Designing an antibody against NrdH-redoxin

The target was NrdH-redoxin from Thermoplasmata, a small redox protein with a thioredoxin-like fold. The site ran from G32 and C33 along a helix bearing P34, W35, A37, R38, Q41, Y42 and K44 to K46, and took in the neighbouring stretch from V85 to T89. All structures and binding effects here were computed, and none was measured in a laboratory.

The target sequence, possibly one domain of the protein, was: MLRTDEVLSAKPLGEDGFSTGSSKVVIYTSEGCPWCARTKQYLKSKGVSFKEINVSKNPAAIQDMIRVSGQTGTPVTVIKGQAVVGFDTARLDALLG

The starting binder, an antibody Fv, was: VH: QVQLVQSGAEVKKPGSSVKVSCKASGGSISDNDVSWVRQAPGQGLEWMGWIFPEEGMTNYAQKFQGRVIITADESSNTAYMELNSLKSEDTAVYYCAKYFFKPVKKGGKTPIEEFDIWGQGTMVTVSS VL: DIVLTQTPLSLPVSLGDQASISCRSSQSLLHSNGNTYLHWYLQKPGQSPKLLIYKVSNRLSGVPDRFSGSGSGTDFTLKISRVEAEDLGVYFCSQDDKDARRTFGAGTKLELK

Here is the predicted structure of the unmutated complex.
């Protein structure tokens, strides 16, 4: 989901896991988030490498998370430019395979 | 195969504390969460809290907040539940349960199942 | 906290009968991502609970296909199409909420008539 204020900011695209054909996996997490912990462990159990962005430690990343997922909750897992909201092994499997 | 072995039965007086251990084998205590659940004689299951040892976070059911402490020791691969200020109503079997993911082979596919395994239970009797 | 209400509390059967167990929650179990973390356990006498079905309808490997789970929102059902002696015991539904806190139904004892 695109945010309307993103259009006004002129921020360059192509650096984050949102915009382009990167095959890397990014997970947005927060402090004290059990479903984040379960999601990370699921990715590890599948042998999937991922980059973790903890929005409690990096609040600037919240805007990127909202942009890619359309909502404010964690976890958000980004695979092939698509956001998986919450702990959702079926959607993770579909995008990983 | 992950297994959980709990410490032995205990008899306690009201006002004392108990600390039950839950040792994992075949897997790490730190992967995912460990919950503690109790069952009074002839009664249902009552969740007490969880720990995510890797993340160092805990959450307790409101009924037990202030009386329960859940910890884990990665070096001994063991989780613990301590219940303080015991009352006769705390007489129960106490279980640990560990959440994990298990690959399963089905007709040439390898899906991942969500799974938990429970310890054998620890009877704690609180009586004067 | 979310309350799970099971009915019936006792279910006498003959071997070979179909059995149906209801679990109703005090509020919707649908999470914002569209998943429902409603689970079914069997506890045989003198044993710890064992997971049978996770997320409403997903049977663990090794669980016979005579077990099926269904439902959505607040109403969930476990069915056993043809009860066998090994199926006797107490069945619990459980759910994981947004903080991964668990609650359990009171249980349904499946027993011979």

Heavy and light chain residues carry the prefixes H: and L:, and target residues carry none. Numbering is sequential along each chain. Each mutant was built on and compared with the best design so far, called the reference.

The first mutant combined H:E55V with L:R102T, and computed binding went down sharply. In the reference, H:E55 lay against A37, and L:R102 sat near the like charge of R38. Removing that repulsion might have seemed helpful, but the mutant could not be placed reliably on the target, so neither change could be blamed individually.

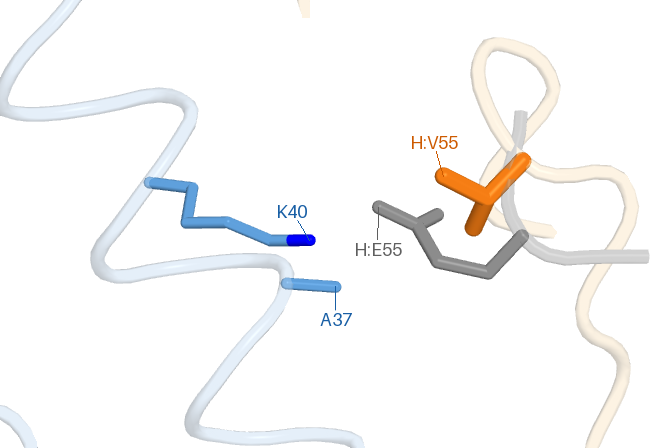
H:E55V is shown near A37 and K40, with the old side chain gray, the new one orange and target residues blue. In every panel, a dashed line is a polar contact in that particular model; some don't hold up in repeat predictions, and the text doesn't count them.

H:D31S with L:D96N left predicted binding about level. The serine only grazed Q41, where the aspartate had packed, and L:N33 lost a hydrogen bond to the V85 backbone. L:N96 stayed against W35 and replaced the salt bridge to R38 with a hydrogen bond, suggesting that a neutral polar partner could suffice there. The reference was unchanged.

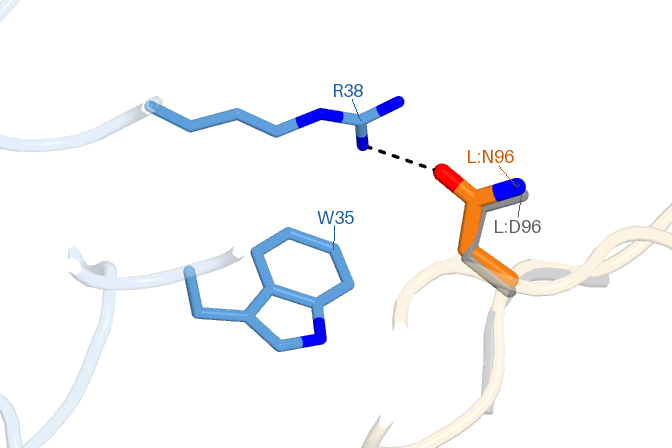
L:D96N is shown with W35 and R38.

H:M57L also made little difference to computed binding. Methionine had rested on G32 and C33, while the shorter, branched leucine reached only G32. The C33 contact apparently mattered little, and methionine stayed.

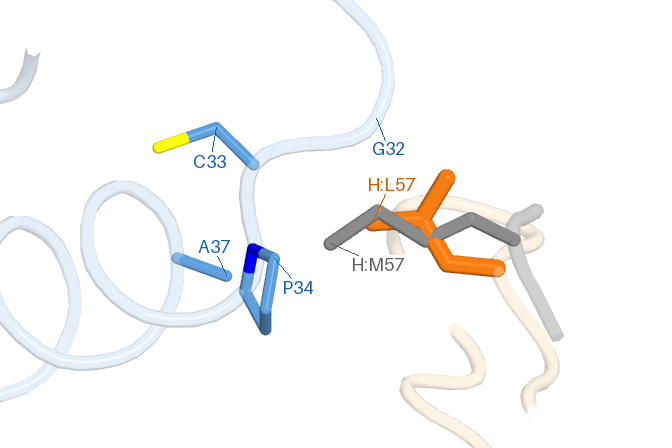
H:M57L is shown beside G32, C33, P34 and A37.

The pair L:Y37M and L:R102D was strongly disfavored by the calculation. The tyrosine had packed against both W35 and F87 and hydrogen-bonded to the F87 backbone, whereas methionine kept only W35. L:D102, though opposite in charge to R38, found no stable partner. Losing a ring between two target aromatics was a plausible cost, but it was not tested alone.

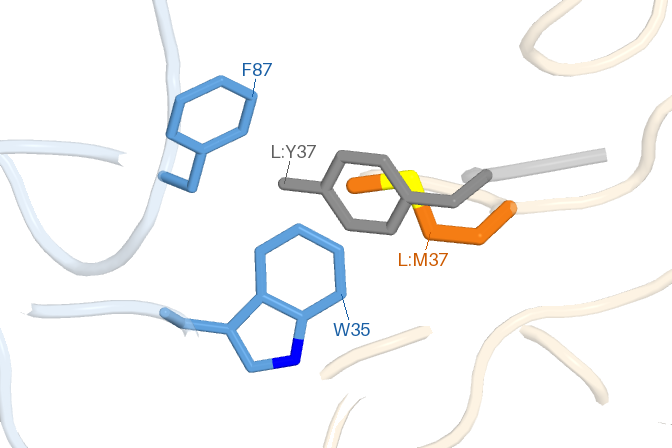
L:Y37M is shown with W35 and F87.

With H:D33W, the antibody was predicted to bind far more weakly. The aspartate, in the first heavy-chain loop, had formed a salt bridge with R38. Tryptophan removed the charge and added much bulk, and no dependable model of the complex emerged.

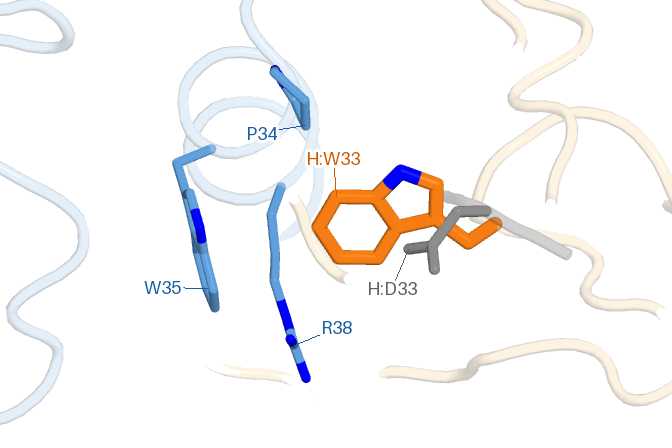
H:D33W is shown near P34, W35 and R38.

H:N32D together with L:D96R sent computed binding steeply down. H:N32 had packed on Q41, and L:D96 had touched W35 and paired with R38. The mutant's position on the target was uncertain, so repulsion between the new arginine and R38 remained only a reasonable guess.

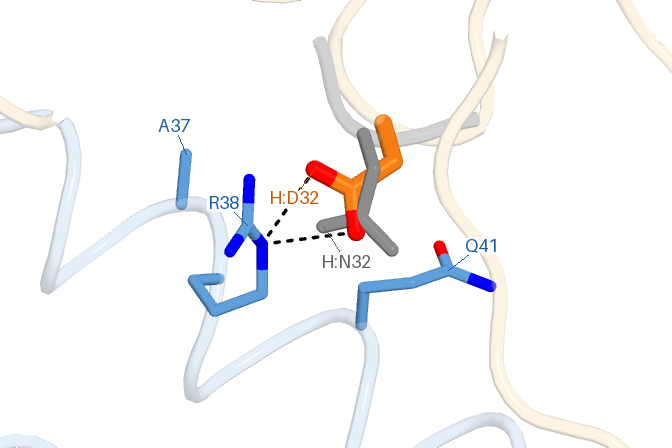
H:N32D is shown near A37, R38 and Q41.

L:D96N returned alongside L:D97Y, and this mutant was heavily disfavored by the calculation. L:N96 now scarcely reached R38, and L:Y97 lacked the backbone hydrogen bond that the aspartate had made to W35. Contacts with S45, D88 and F87 were lost elsewhere. Since L:D96N had been tolerated in another pairing, suspicion fell on the tyrosine, which may have disturbed the third light-chain loop.

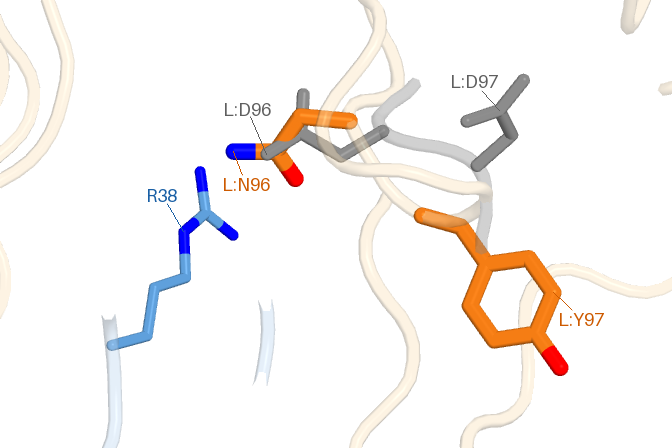
L:D96N and L:D97Y are shown with R38, the earlier binder overlaid on the new pose.

Changing the third heavy-chain loop with H:Y99E and H:F101I gave much weaker predicted binding. H:Y99 had lain against R38, and glutamate made no lasting contact despite its complementary charge. H:F101 had spanned Q41, Y42, S45 and F87; isoleucine kept Y42 and F87 and reached T89, but left the others. Broad aromatic faces seemed to suit this surface, though their separate contributions were unresolved.

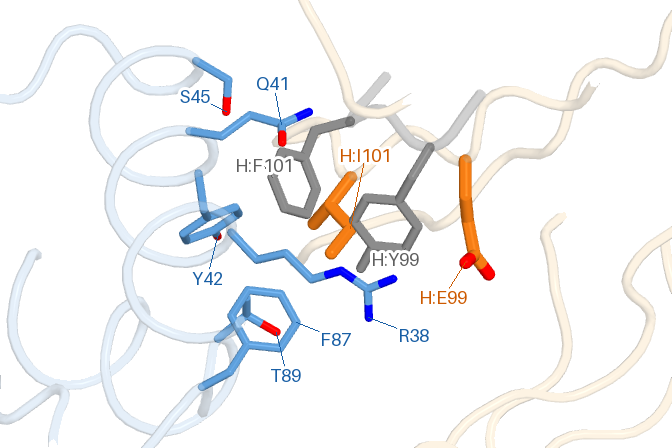
H:Y99E and H:F101I are shown among R38, Q41, Y42, S45, F87 and T89.

H:E55D alone made computed binding go down. Aspartate kept the charge but was one methylene shorter and no longer held against A37, while H:D31 also came away from Q41. Reach, and not simply charge, appeared to matter here.

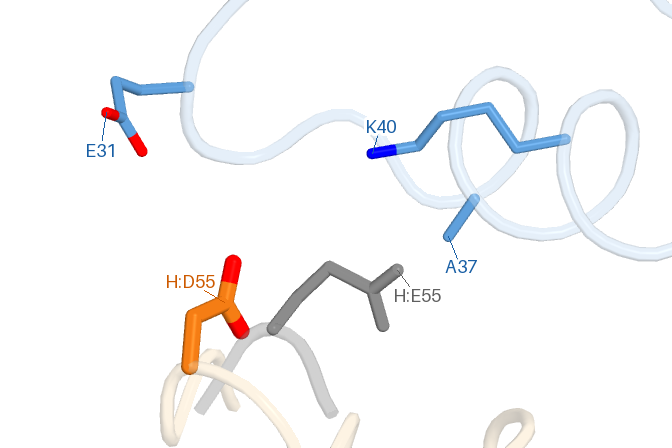
H:E55D is shown near the target's E31, A37 and K40.

H:D33G was predicted to bind much more weakly. The salt bridge to R38 disappeared, with nothing in its place. As glycine adds no bulk, crowding could not explain both this result and that of tryptophan; the missing carboxylate was the likelier common cause.

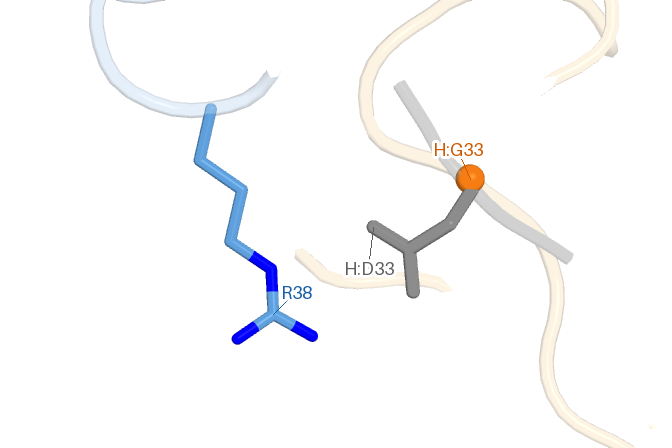
H:D33G is shown with R38.

Next came H:I112V, and computed binding went up. In the third heavy-chain loop, isoleucine had packed on Y42 and K46. Valine retained only Y42, and H:F101 lost its contact with S45. These contacts did not explain the gain, though a smaller side chain may have fitted more easily. This mutant became the reference.

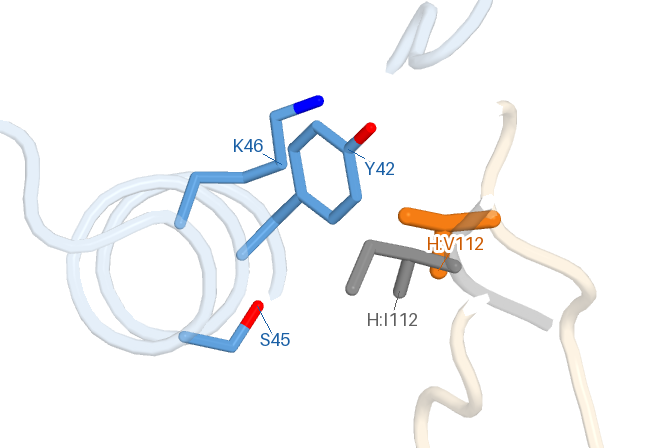
H:I112V is shown with Y42, S45 and K46.

L:Y37F with L:D99R was favored by the calculation. In the current reference, the tyrosine packed on W35 and hydrogen-bonded to the F87 backbone. Phenylalanine gave up that bond but packed on both aromatics. Elsewhere, L:H31 gained contact with W35, and L:K55 a hydrogen bond to T89. Position L:99 only brushed P34 and W35 before and after, so ring packing was the more visible explanation, although a charge effect could not be excluded. Both changes were carried forward.

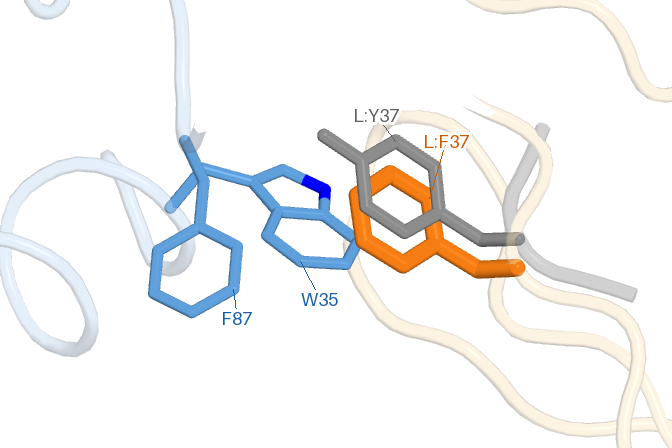
L:Y37F is shown with W35 and F87.

For H:D31K plus H:T110P, computed binding fell a long way. Lysine hardly met Q41, where aspartate had packed, and proline lost the threonine's faint contact with K46. The hydrogen bonds from H:E114 and L:K55 to T89 also vanished. Proline may have reshaped its loop, or lysine may have been unwelcome near a helix rich in positive charge.

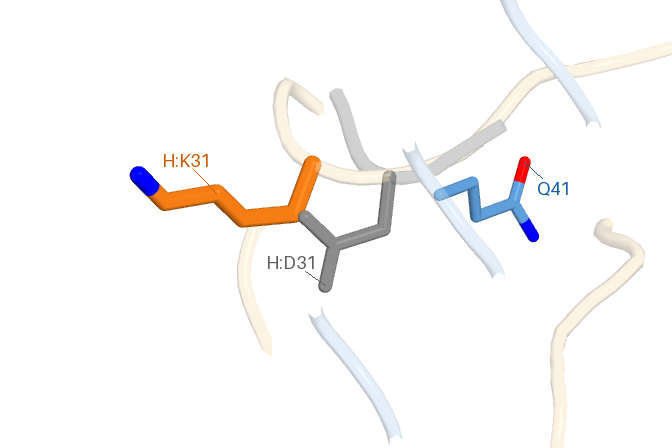
H:D31K is shown with Q41.

The calculation strongly disfavored H:E54Y combined with L:A100I. H:E54 had formed a salt bridge with K44, and L:A100 had sat against P34 and W35. No trustworthy pose was found, leaving open whether the lost charge pair or the branched isoleucine was responsible.

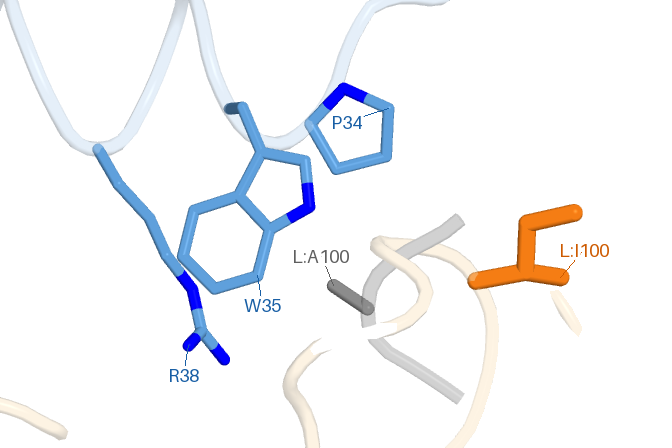
L:A100I is shown near P34, W35 and R38.

H:D33T with H:V112Y was predicted to bind far more weakly. The tyrosine extended beyond Y42 to S45 and K46 and hydrogen-bonded to the S45 backbone. However, threonine lost the salt bridge to R38, and H:E114 let go of F87 and T89. The result matched the earlier replacements of H:D33, so the tyrosine's own effect was unclear.

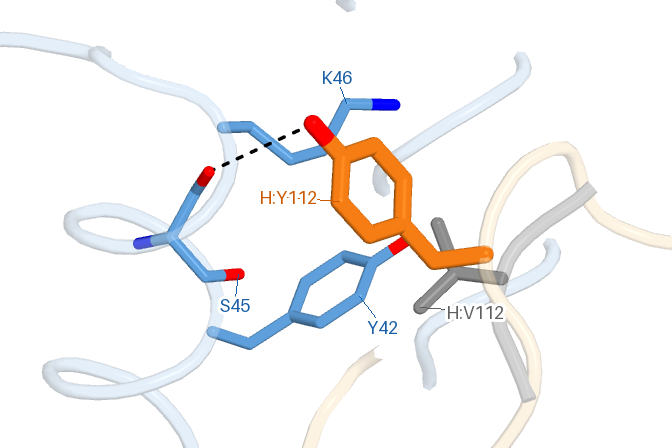
H:V112Y is shown with Y42, S45 and K46.

The mutant with L:N33W and L:A100L was predicted to bind more tightly. The asparagine had hydrogen-bonded to the backbones of V85 and F87. Tryptophan kept a bond to F87 and spread across W35, V85, G86 and F87. Leucine kept the alanine's contacts with P34 and W35 and added R38. The extra nonpolar packing apparently outweighed losing the L:D96 salt bridge to R38 and the H:E114 bond to T89. Neither change was tested alone, and both entered the reference.

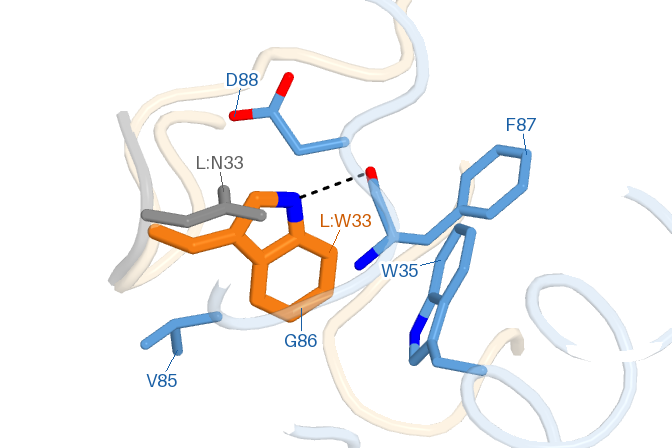
L:N33W is shown with W35, V85, G86, F87 and D88.

With H:D33R and L:K98V, computed binding dropped steeply. The salt bridge to R38 and the backbone hydrogen bond from L:K98 to W35 were both lost. The antibody shifted, so that the new residues merely skimmed D64 and R67, respectively, and H:F52 and H:M57 left P34. Putting a positive charge in place of R38's acidic partner probably contributed.

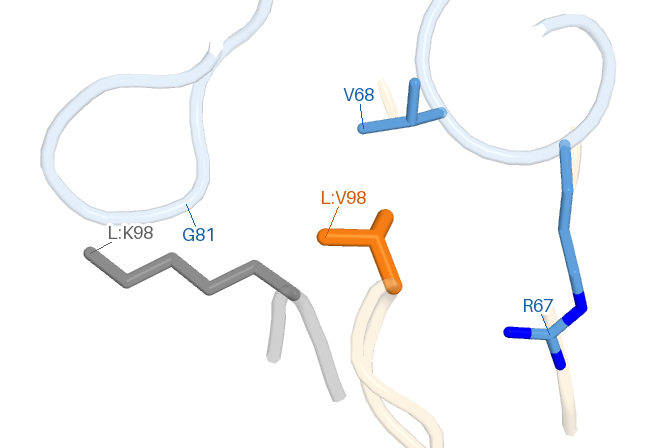
L:K98V is shown with R67, V68 and G81, the earlier binder overlaid on the new pose.

L:N35E with L:L100E was disfavored by the calculation. L:N35 had made only glancing contact with F87 and D88. Its replacement hydrogen-bonded to T89 but pressed a negative charge against D88. L:E100 kept P34 and lost the leucine's packing on W35 and R38, while L:W33 traded V85 for D88. Repulsion and poorer packing probably cost more than the new hydrogen bonds returned.

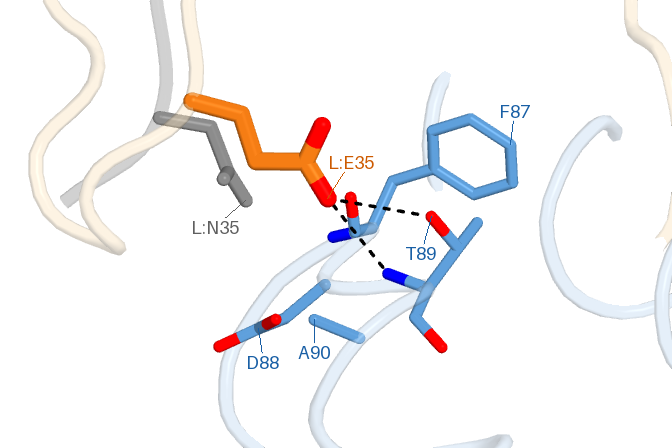
L:N35E is shown with F87, D88, T89 and A90.

The best design overall therefore carried H:I112V, L:N33W, L:Y37F, L:D99R and L:A100L. It was predicted to bind much more tightly than the starting antibody, with a confidently modelled interface.

Its sequence was: VH: QVQLVQSGAEVKKPGSSVKVSCKASGGSISDNDVSWVRQAPGQGLEWMGWIFPEEGMTNYAQKFQGRVIITADESSNTAYMELNSLKSEDTAVYYCAKYFFKPVKKGGKTPVEEFDIWGQGTMVTVSS VL: DIVLTQTPLSLPVSLGDQASISCRSSQSLLHSWGNTFLHWYLQKPGQSPKLLIYKVSNRLSGVPDRFSGSGSGTDFTLKISRVEAEDLGVYFCSQDDKRLRRTFGAGTKLELK

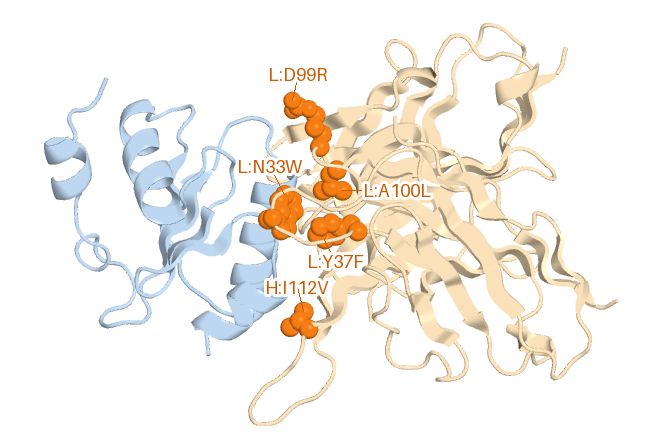
The final complex is shown with the target pale blue, the binder pale orange and the side chains that differ from the start as orange spheres.

Taken together, the predictions favored nonpolar cover for P34, W35 and F87, with aromatic rings at L:33 and L:37 and leucine at L:100, although these arrived in paired changes. H:W50 and H:F52 covered P34 from the heavy-chain side, and the backbone of L:D97 and L:K98 hydrogen-bonded to W35. Along the helix, the calculation favored aspartate at H:33 opposite R38, the full length of glutamate at H:55 against A37, and valine over isoleucine at H:112 beside Y42. Less directly, it supported keeping the rings at H:99 and H:101 and the acid at H:54 facing K44.

What the predictions most consistently disfavored was giving up H:D33. They also suggested avoiding new positive charges facing R38, an acid beside D88, a charged residue at L:100 and a bulky ring at L:97. Additional hydrogen bonds did not rescue mutants that gave up the central salt bridge or the packing around W35.